Side-chain choices for a minibinder against a DUF86 domain-containing protein

The site on this DUF86 domain-containing protein poses a mixed chemical problem. Its helices expose hydrophobic side chains among charged ones, right beside an acidic loop. A binder has to cover the greasy surface while compensating any polar groups it takes away from water.

The target sequence was: MDKAPTPYLLHIRDSIELIALYIKNYTFEKFKSDRKTQDAVIRQLEIIGEATTHLEAGFKTDHPEIPWKEIAGFRNVLAHQYWDIDMDIVWKASTKEILELKTALLPIINRLLLEK

The starting 69-residue minibinder was: PSRRAPPSTRGWMRLFFRQLAKIARTPRGARRAAAALAEYLAMTDPYAGDPEYDRLRRELVDLIERVLQ

Predicted starting complex, target first:
């Protein structure tokens, strides 16, 4: 039947790739001093979290390797606390957590695309 | 059977609770952390019964209650 997980998963993948581009060759010290890049990265992390809220519950239950609720919850933190967000936490999400998410997500996307 | 223990998939959860605990050290921050936690708890919970999740949630609630006392 017409399930629509693929567009949201592609948006998540695209946002992951944008974050990687934005912080290419950055150290944490450079990131901490670059408010423009911080804002751009935070925006992409919010997009990732929002996209996960549009996925059907059944789809998310079928893929427990991805921490859907936690990713959406992280977006809520970013959206509500912009003046007091710890940039170390943003940096760790942008360097460690999104790479792990990409690794888990790509096989799912590839399978969905091949099944078309 | 699931031989795939979730890898560091709980990293997002740990970052979420760490940020909320950081801001909950003041009464204003504790009120904001409580609001963010309430929104998080209202979502479907695929980790219901997870011991680390339960521990982090209880610790944050305890901190918020102490600060807002």
């Amino acid at each position: 039947m017409d399930k629509a997980p693929t567009p949201y998963l592609l948006h998540i993948r695209d946002s992951i790739e944008l974050i990687a581009l934005y912080i290419k060759n950055y150290t944490f010290e450079k990131f901490k001093s670059d408010r423009k890049t911080q804002d751009a990265v935070i925006r992409q992390l919010e997009i990732i979290g929002e996209a996960t809220t549009h996925l059907e519950a059944g789809f998310k239950t079928d893929h427990p390797e991805i921490p859907w609720k936690e990713i959406a919850g992280f977006r809520n933190v970013l959206a509500h606390q912009y003046w007091d967000i710890d940039m170390d936490i943003v940096w760790k999400a942008s360097t460690k957590e999104i790479l792990e998410l990409k690794t888990a997500l790509l096989p799912i996307i590839n399978r969905l695309l091949l099944e078309k | 059977p699931s031989r795939r223990a979730p890898p560091s998939t709980r990293g997002w959860m740990r970052l979420f609770f760490r940020q909320l605990a950081k801001i909950a050290r003041t009464p204003r921050g504790a009120r904001r952390a409580a609001a963010a936690l309430a929104e998080y708890l209202a979502m479907t919970d695929p980790y219901a019964g997870d011991p680390e999740y339960d521990r982090l949630r209880r610790e944050l609630v305890d901190l918020i209650e102490r600060v807002l006392q």

All structures and outcomes here were computed, with no affinities measured. Binder helix 1 lay along target F74, V77 and I89, while helix 2 reached target K69 and E70. Each variant was compared with the parent, meaning the best design so far, and only improvements were carried forward.

Introducing L15Q into the binder decreased its predicted affinity. In helix 1, leucine had rested against target F74, I89, K92 and A93, and the glutamine variant could not be placed reliably. A neutral amide probably made a poor substitute for hydrocarbon in this largely nonpolar patch.

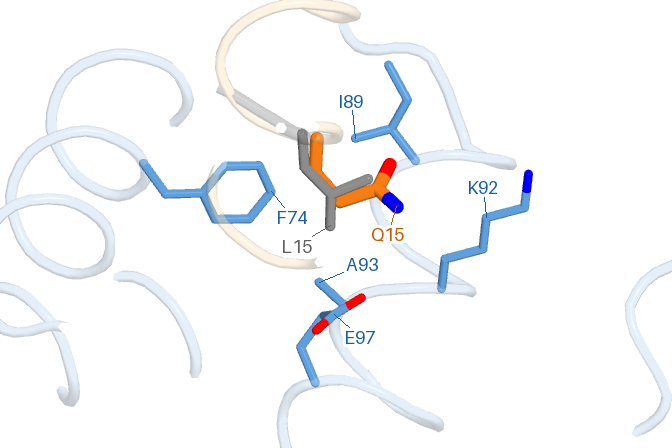
L15Q, with the old side chain in gray, the new one in orange, and target F74, I89, K92, A93 and E97 in blue. Each close-up shows one of several predicted models, with close polar atoms joined by dashes; the text goes by what most predictions agree on, which may be fewer bonds.

Given L20A, the variant was expected to surpass the parent in binding, and it became the new parent. Leucine on helix 1 had pressed against target V77, which alanine only grazed. Meanwhile binder L15 reached target E97 and binder E39 hydrogen-bonded to target N76, although binder W12 lost target A93. Trimming the side chain may have let the helices settle more comfortably.

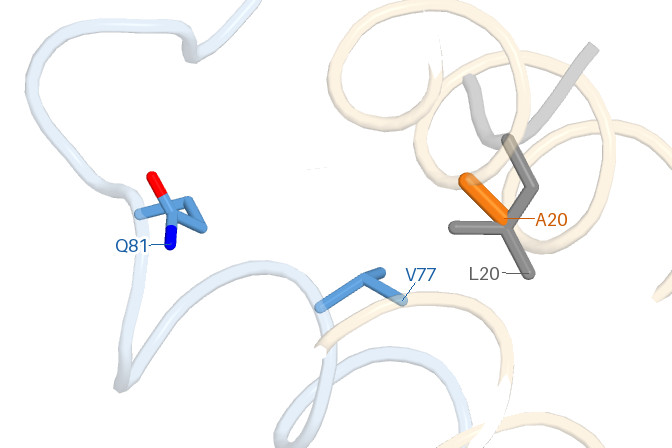
L20A beside target V77 and Q81.

The T44G variant's predicted affinity was about the same as the parent's, so threonine stayed. This binder loop residue hydrogen-bonded to target K69 through its backbone both before and after, which may explain why removing the side chain mattered little.

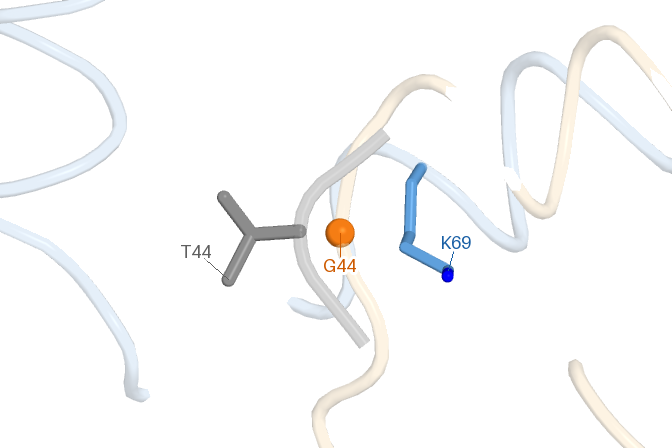
T44G beside target K69.

Introducing W12F lowered the computed affinity. Tryptophan on helix 1 had spanned target P67, E70, I71, F74, E97 and I98. Phenylalanine kept much of that footprint but missed P67 and I98, suggesting that the smaller ring could not cover the whole patch.

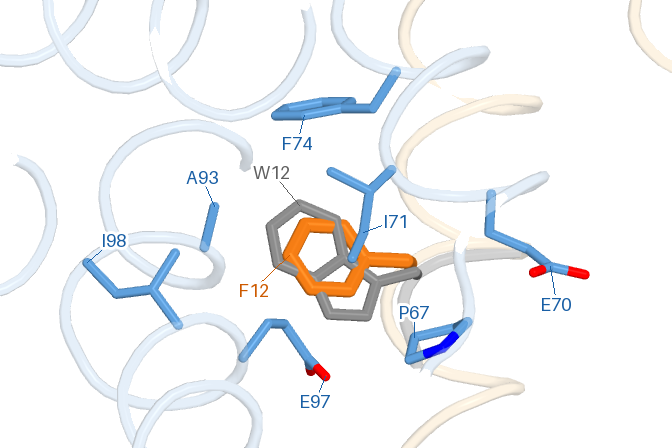
W12F among target P67, E70, I71, F74, E97 and I98.

With A20W, the variant was expected to fall far short of the parent. Alanine had just brushed target V77, and tryptophan left no dependable binding arrangement. Together with the leucine result, this suggested there was little room at binder position 20.

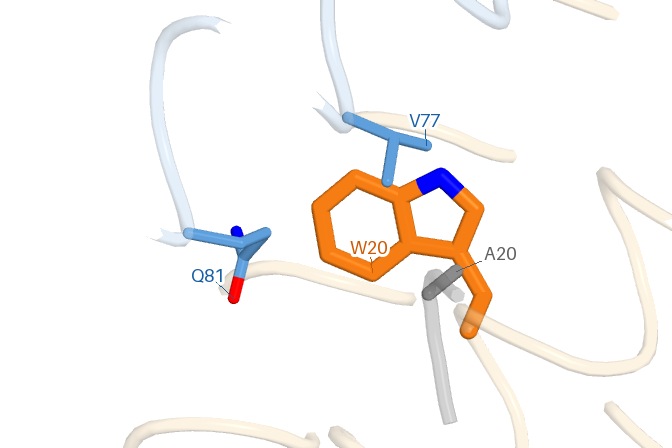
A20W beside target V77 and Q81.

The Q19F variant's predicted affinity dropped sharply. Glutamine on helix 1 had lain against target V77, I85 and I89 while hydrogen-bonding to the backbone of target D84 and D86. A phenyl ring cannot make those bonds, a likely reason why no convincing complex emerged.

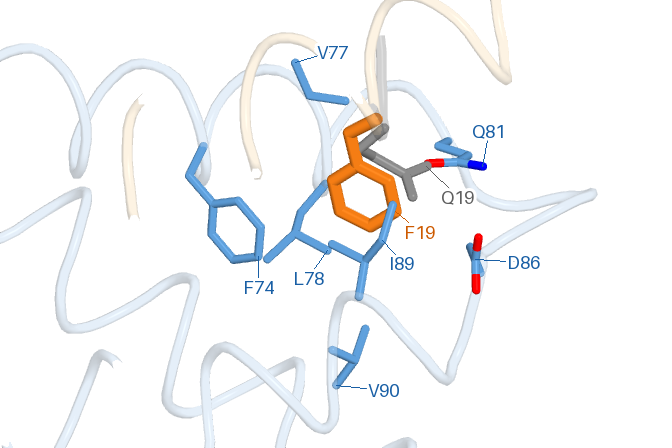
Q19F near target V77, L78, Q81, D86 and I89.

Introducing I23L left the modelled affinity essentially unchanged, and it was not kept. Both isomers touched target V77 and D84 from helix 1, so the position of the branch seemed unimportant. Binder A36 also met target N76, without evident benefit.

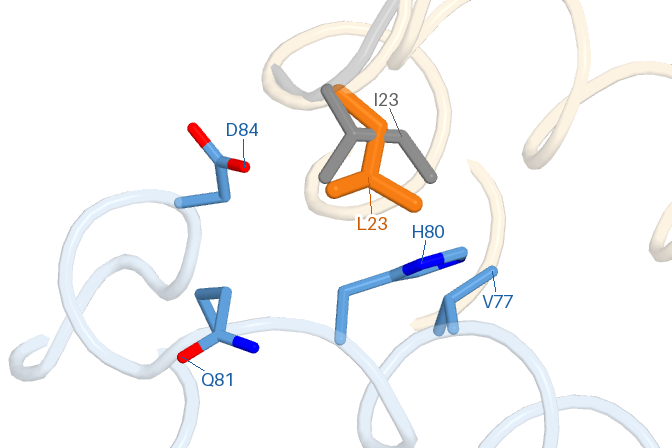
I23L near target V77, H80, Q81 and D84.

Given L15P, the variant was expected to bind far more weakly than the parent. Leucine had covered target F74, I89, K92, A93 and E97, whereas the proline variant had no trustworthy placement. Proline lacks the backbone NH that a helix relies on, so it probably distorted helix 1 as well as removing that packing.

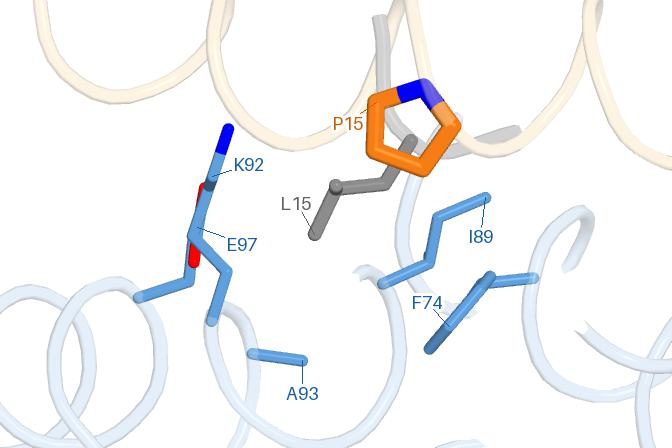
L15P among target F74, I89, K92, A93 and E97.

The W12K variant's computed affinity fell steeply. Tryptophan's broad contact with the target surface around I71, F74 and I98 gave way to an uncertain binding mode. A thin, charged chain presumably could not replace the flat ring, even with acidic target E70 and E97 nearby.

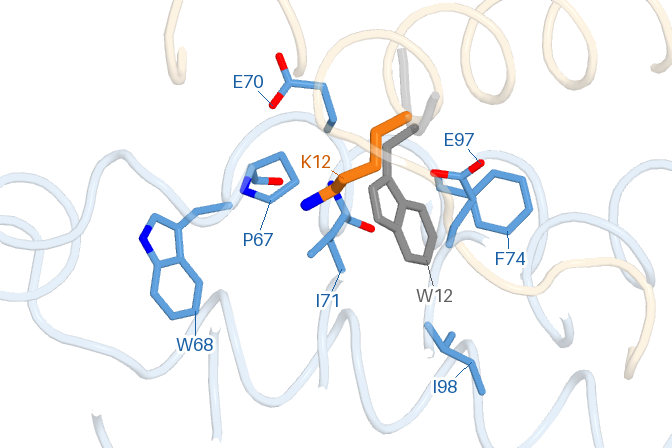
W12K laid onto the parent's pose, among target P67, E70, I71, F74, E97 and I98.

Introducing Q19Y greatly decreased the predicted affinity. As with phenylalanine, the complex could not be modelled with confidence. Tyrosine can hydrogen-bond, but its hydroxyl sits beyond a rigid ring and probably could not reproduce glutamine's bonds to the backbone of target D84 and D86.

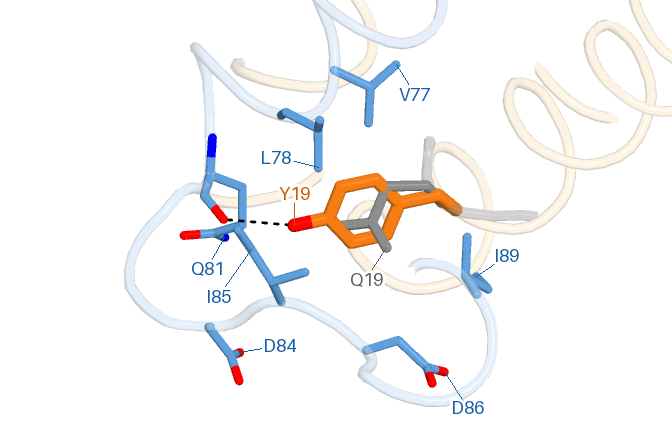
Q19Y near target V77, D84, I85, D86 and I89.

With R32H, the variant was expected to roughly equal the parent, which was retained. Arginine on helix 2 had touched and hydrogen-bonded to target H80, and histidine did the same with target Y82. It looked like an even trade of polar contacts.

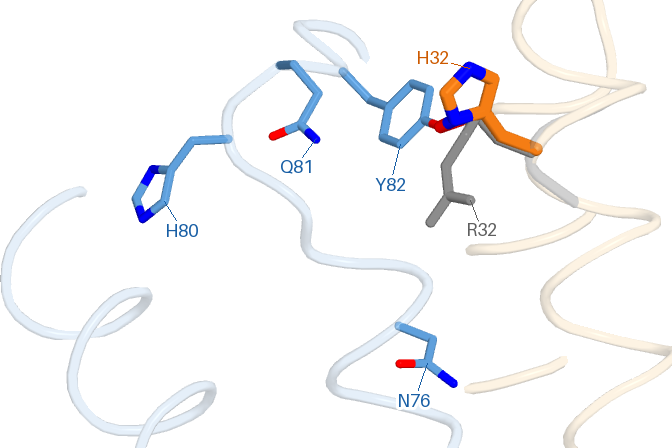
R32H near target N76, H80, Q81 and Y82.

The L15K variant's predicted affinity was roughly maintained, so leucine stayed. Lysine preserved the contacts with target F74, I89, K92, A93 and E97 and added a salt bridge to E97. Its methylene chain plausibly stood in for leucine while its charged tip found a partner, a combination glutamine could not offer.

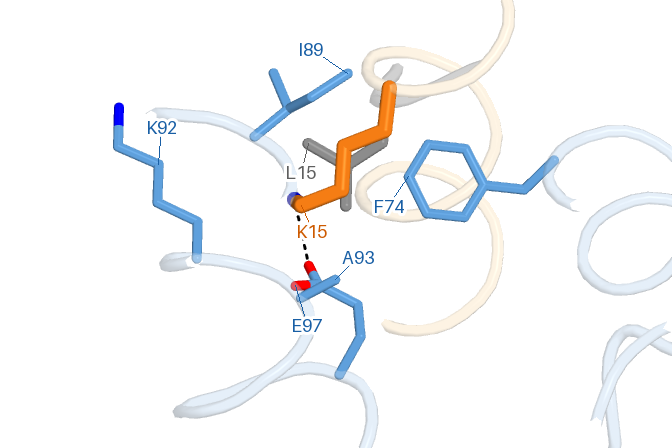
L15K among target F74, I89, K92, A93 and E97.

Introducing Q19V cut the computed affinity severely, leaving no credible docked structure. Valine's short, nonpolar side chain cannot replace the hydrogen bonds to the backbone of target D84 and D86. Since a small replacement fared poorly alongside the large ones, the missing amide was a likelier explanation than crowding alone.

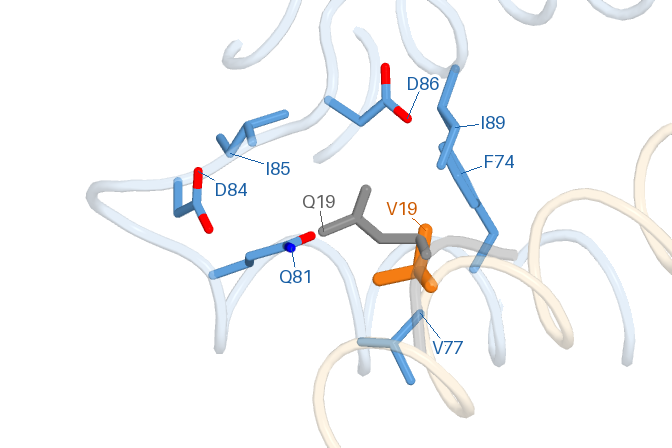
Q19V near target V77, D84, I85, D86 and I89.

Given K22H, the variant was expected to bind better than the parent, and the change was kept. Lysine on helix 1 had touched target D84 and D86 without forming a salt bridge. Histidine retained both contacts, added target I85 and hydrogen-bonded to D84, while binder R32 gained a bond to the backbone of target H80. The compact polar ring apparently fitted this acidic loop better than a flexible positive charge.

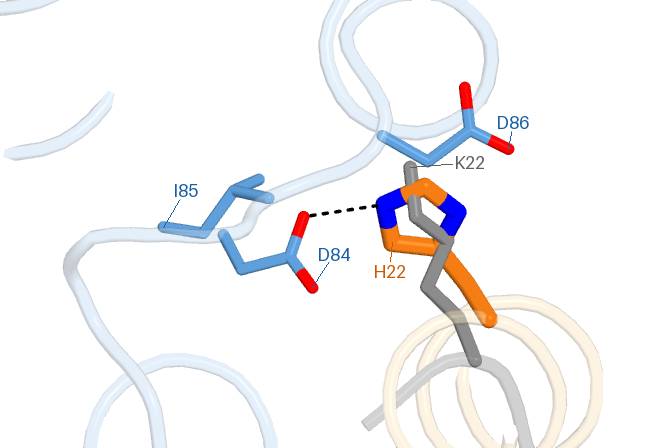
K22H beside target D84, I85 and D86.

On the parent now carrying H22, the T44G variant's predicted affinity increased, and it took over as parent. Here threonine had scarcely reached target K69, and glycine restored the backbone hydrogen bond, although binder D45 lost its salt bridge to that lysine. Glycine's flexibility may have helped the loop approach. The earlier parent already had this bond, which could explain why the same change had offered nothing then.

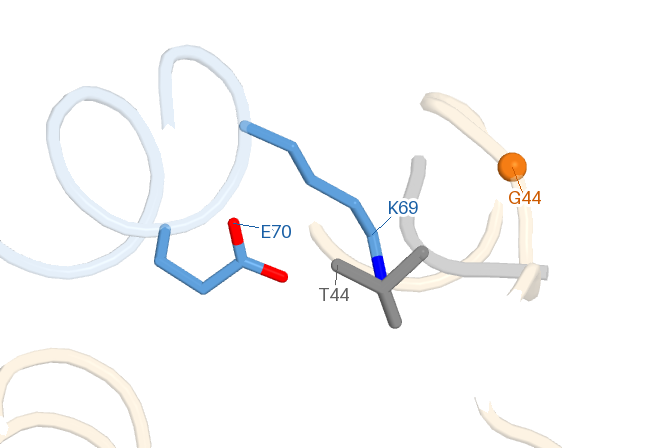
T44G beside target K69 and E70.

Introducing A36F greatly reduced the modelled affinity. Alanine on helix 2 had sat against target V77 and H80, whereas phenylalanine met N76 and V77. Binder R32 also lost its hold on target H80. The ring probably pushed this part of the helix away, at a cost that new hydrogen bonds to target N76 and E70 elsewhere did not repay.

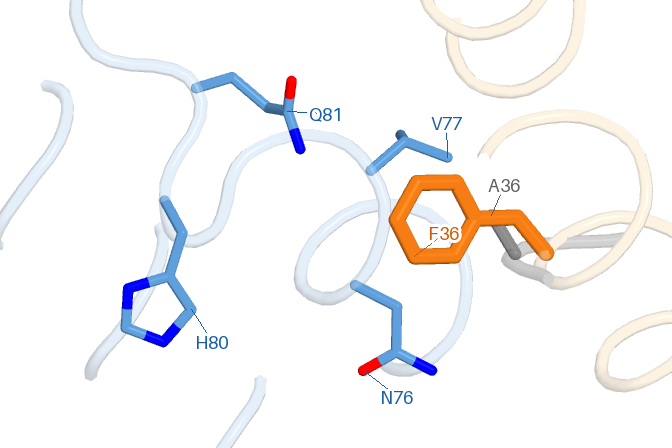
A36F near target N76, V77, H80 and Q81.

With S8L, the variant was expected to outdo the parent in binding, and it was carried forward. Serine on helix 1 had touched only target P67, while leucine also reached target E100 and L101. Binder W12 gained L101 too, and binder F16 gained target F74. The larger nonpolar side chain seemed to extend the hydrophobic contact around the tryptophan.

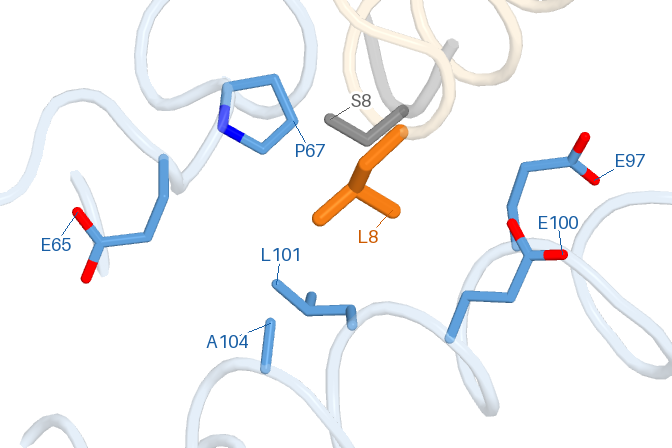
S8L near target P67, E97, E100, L101 and A104.

The D54Q variant's predicted affinity stayed about level, and the change was not adopted. Neither side chain made lasting contact with the target from binder helix 3. Contacts shifted elsewhere, including a salt bridge from binder D45 to target K69, but with no clear link to this position.

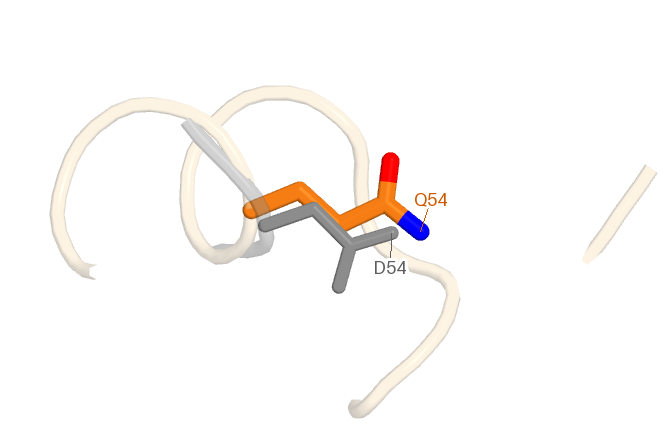
D54Q, with no target residue close enough to be drawn.

The best design overall carried S8L/L20A/K22H/T44G. It had a confidently modelled interface and was predicted to bind far better than the start.

Its sequence was: PSRRAPPLTRGWMRLFFRQAAHIARTPRGARRAAAALAEYLAMGDPYAGDPEYDRLRRELVDLIERVLQ

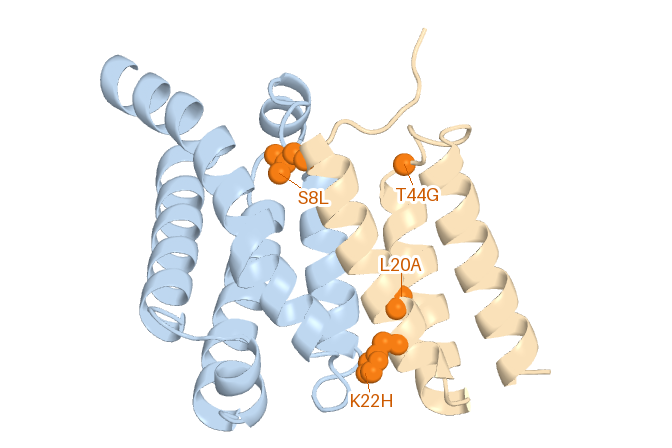
The final complex, with the target in pale blue, the binder in pale orange and the side chains that differ from the start as orange spheres.

For this target, the predictions favored an interface carried by binder positions 12, 15 and 19 on helix 1. Position 12 did best with tryptophan's broad ring over target I71, F74 and I98, with leucine at position 8 extending the patch. Position 15 suited an aliphatic chain, either leucine or a lysine able to pair with target E97. At the target's D84 to D86 loop, the preference was for well-placed hydrogen bonds from binder Q19 and H22. Glycine at binder position 44 helped when the backbone bond to target K69 was otherwise missing.

The predictions also favored keeping binder positions 20 and 36 as small as alanine where they faced target V77, while binder positions 23, 32 and 54 tolerated the replacements tried. They weighed against bulky rings at the two tight spots, proline or glutamine at 15, a smaller ring or a lysine at 12, and trading the amide at 19 for an aromatic or nonpolar side chain.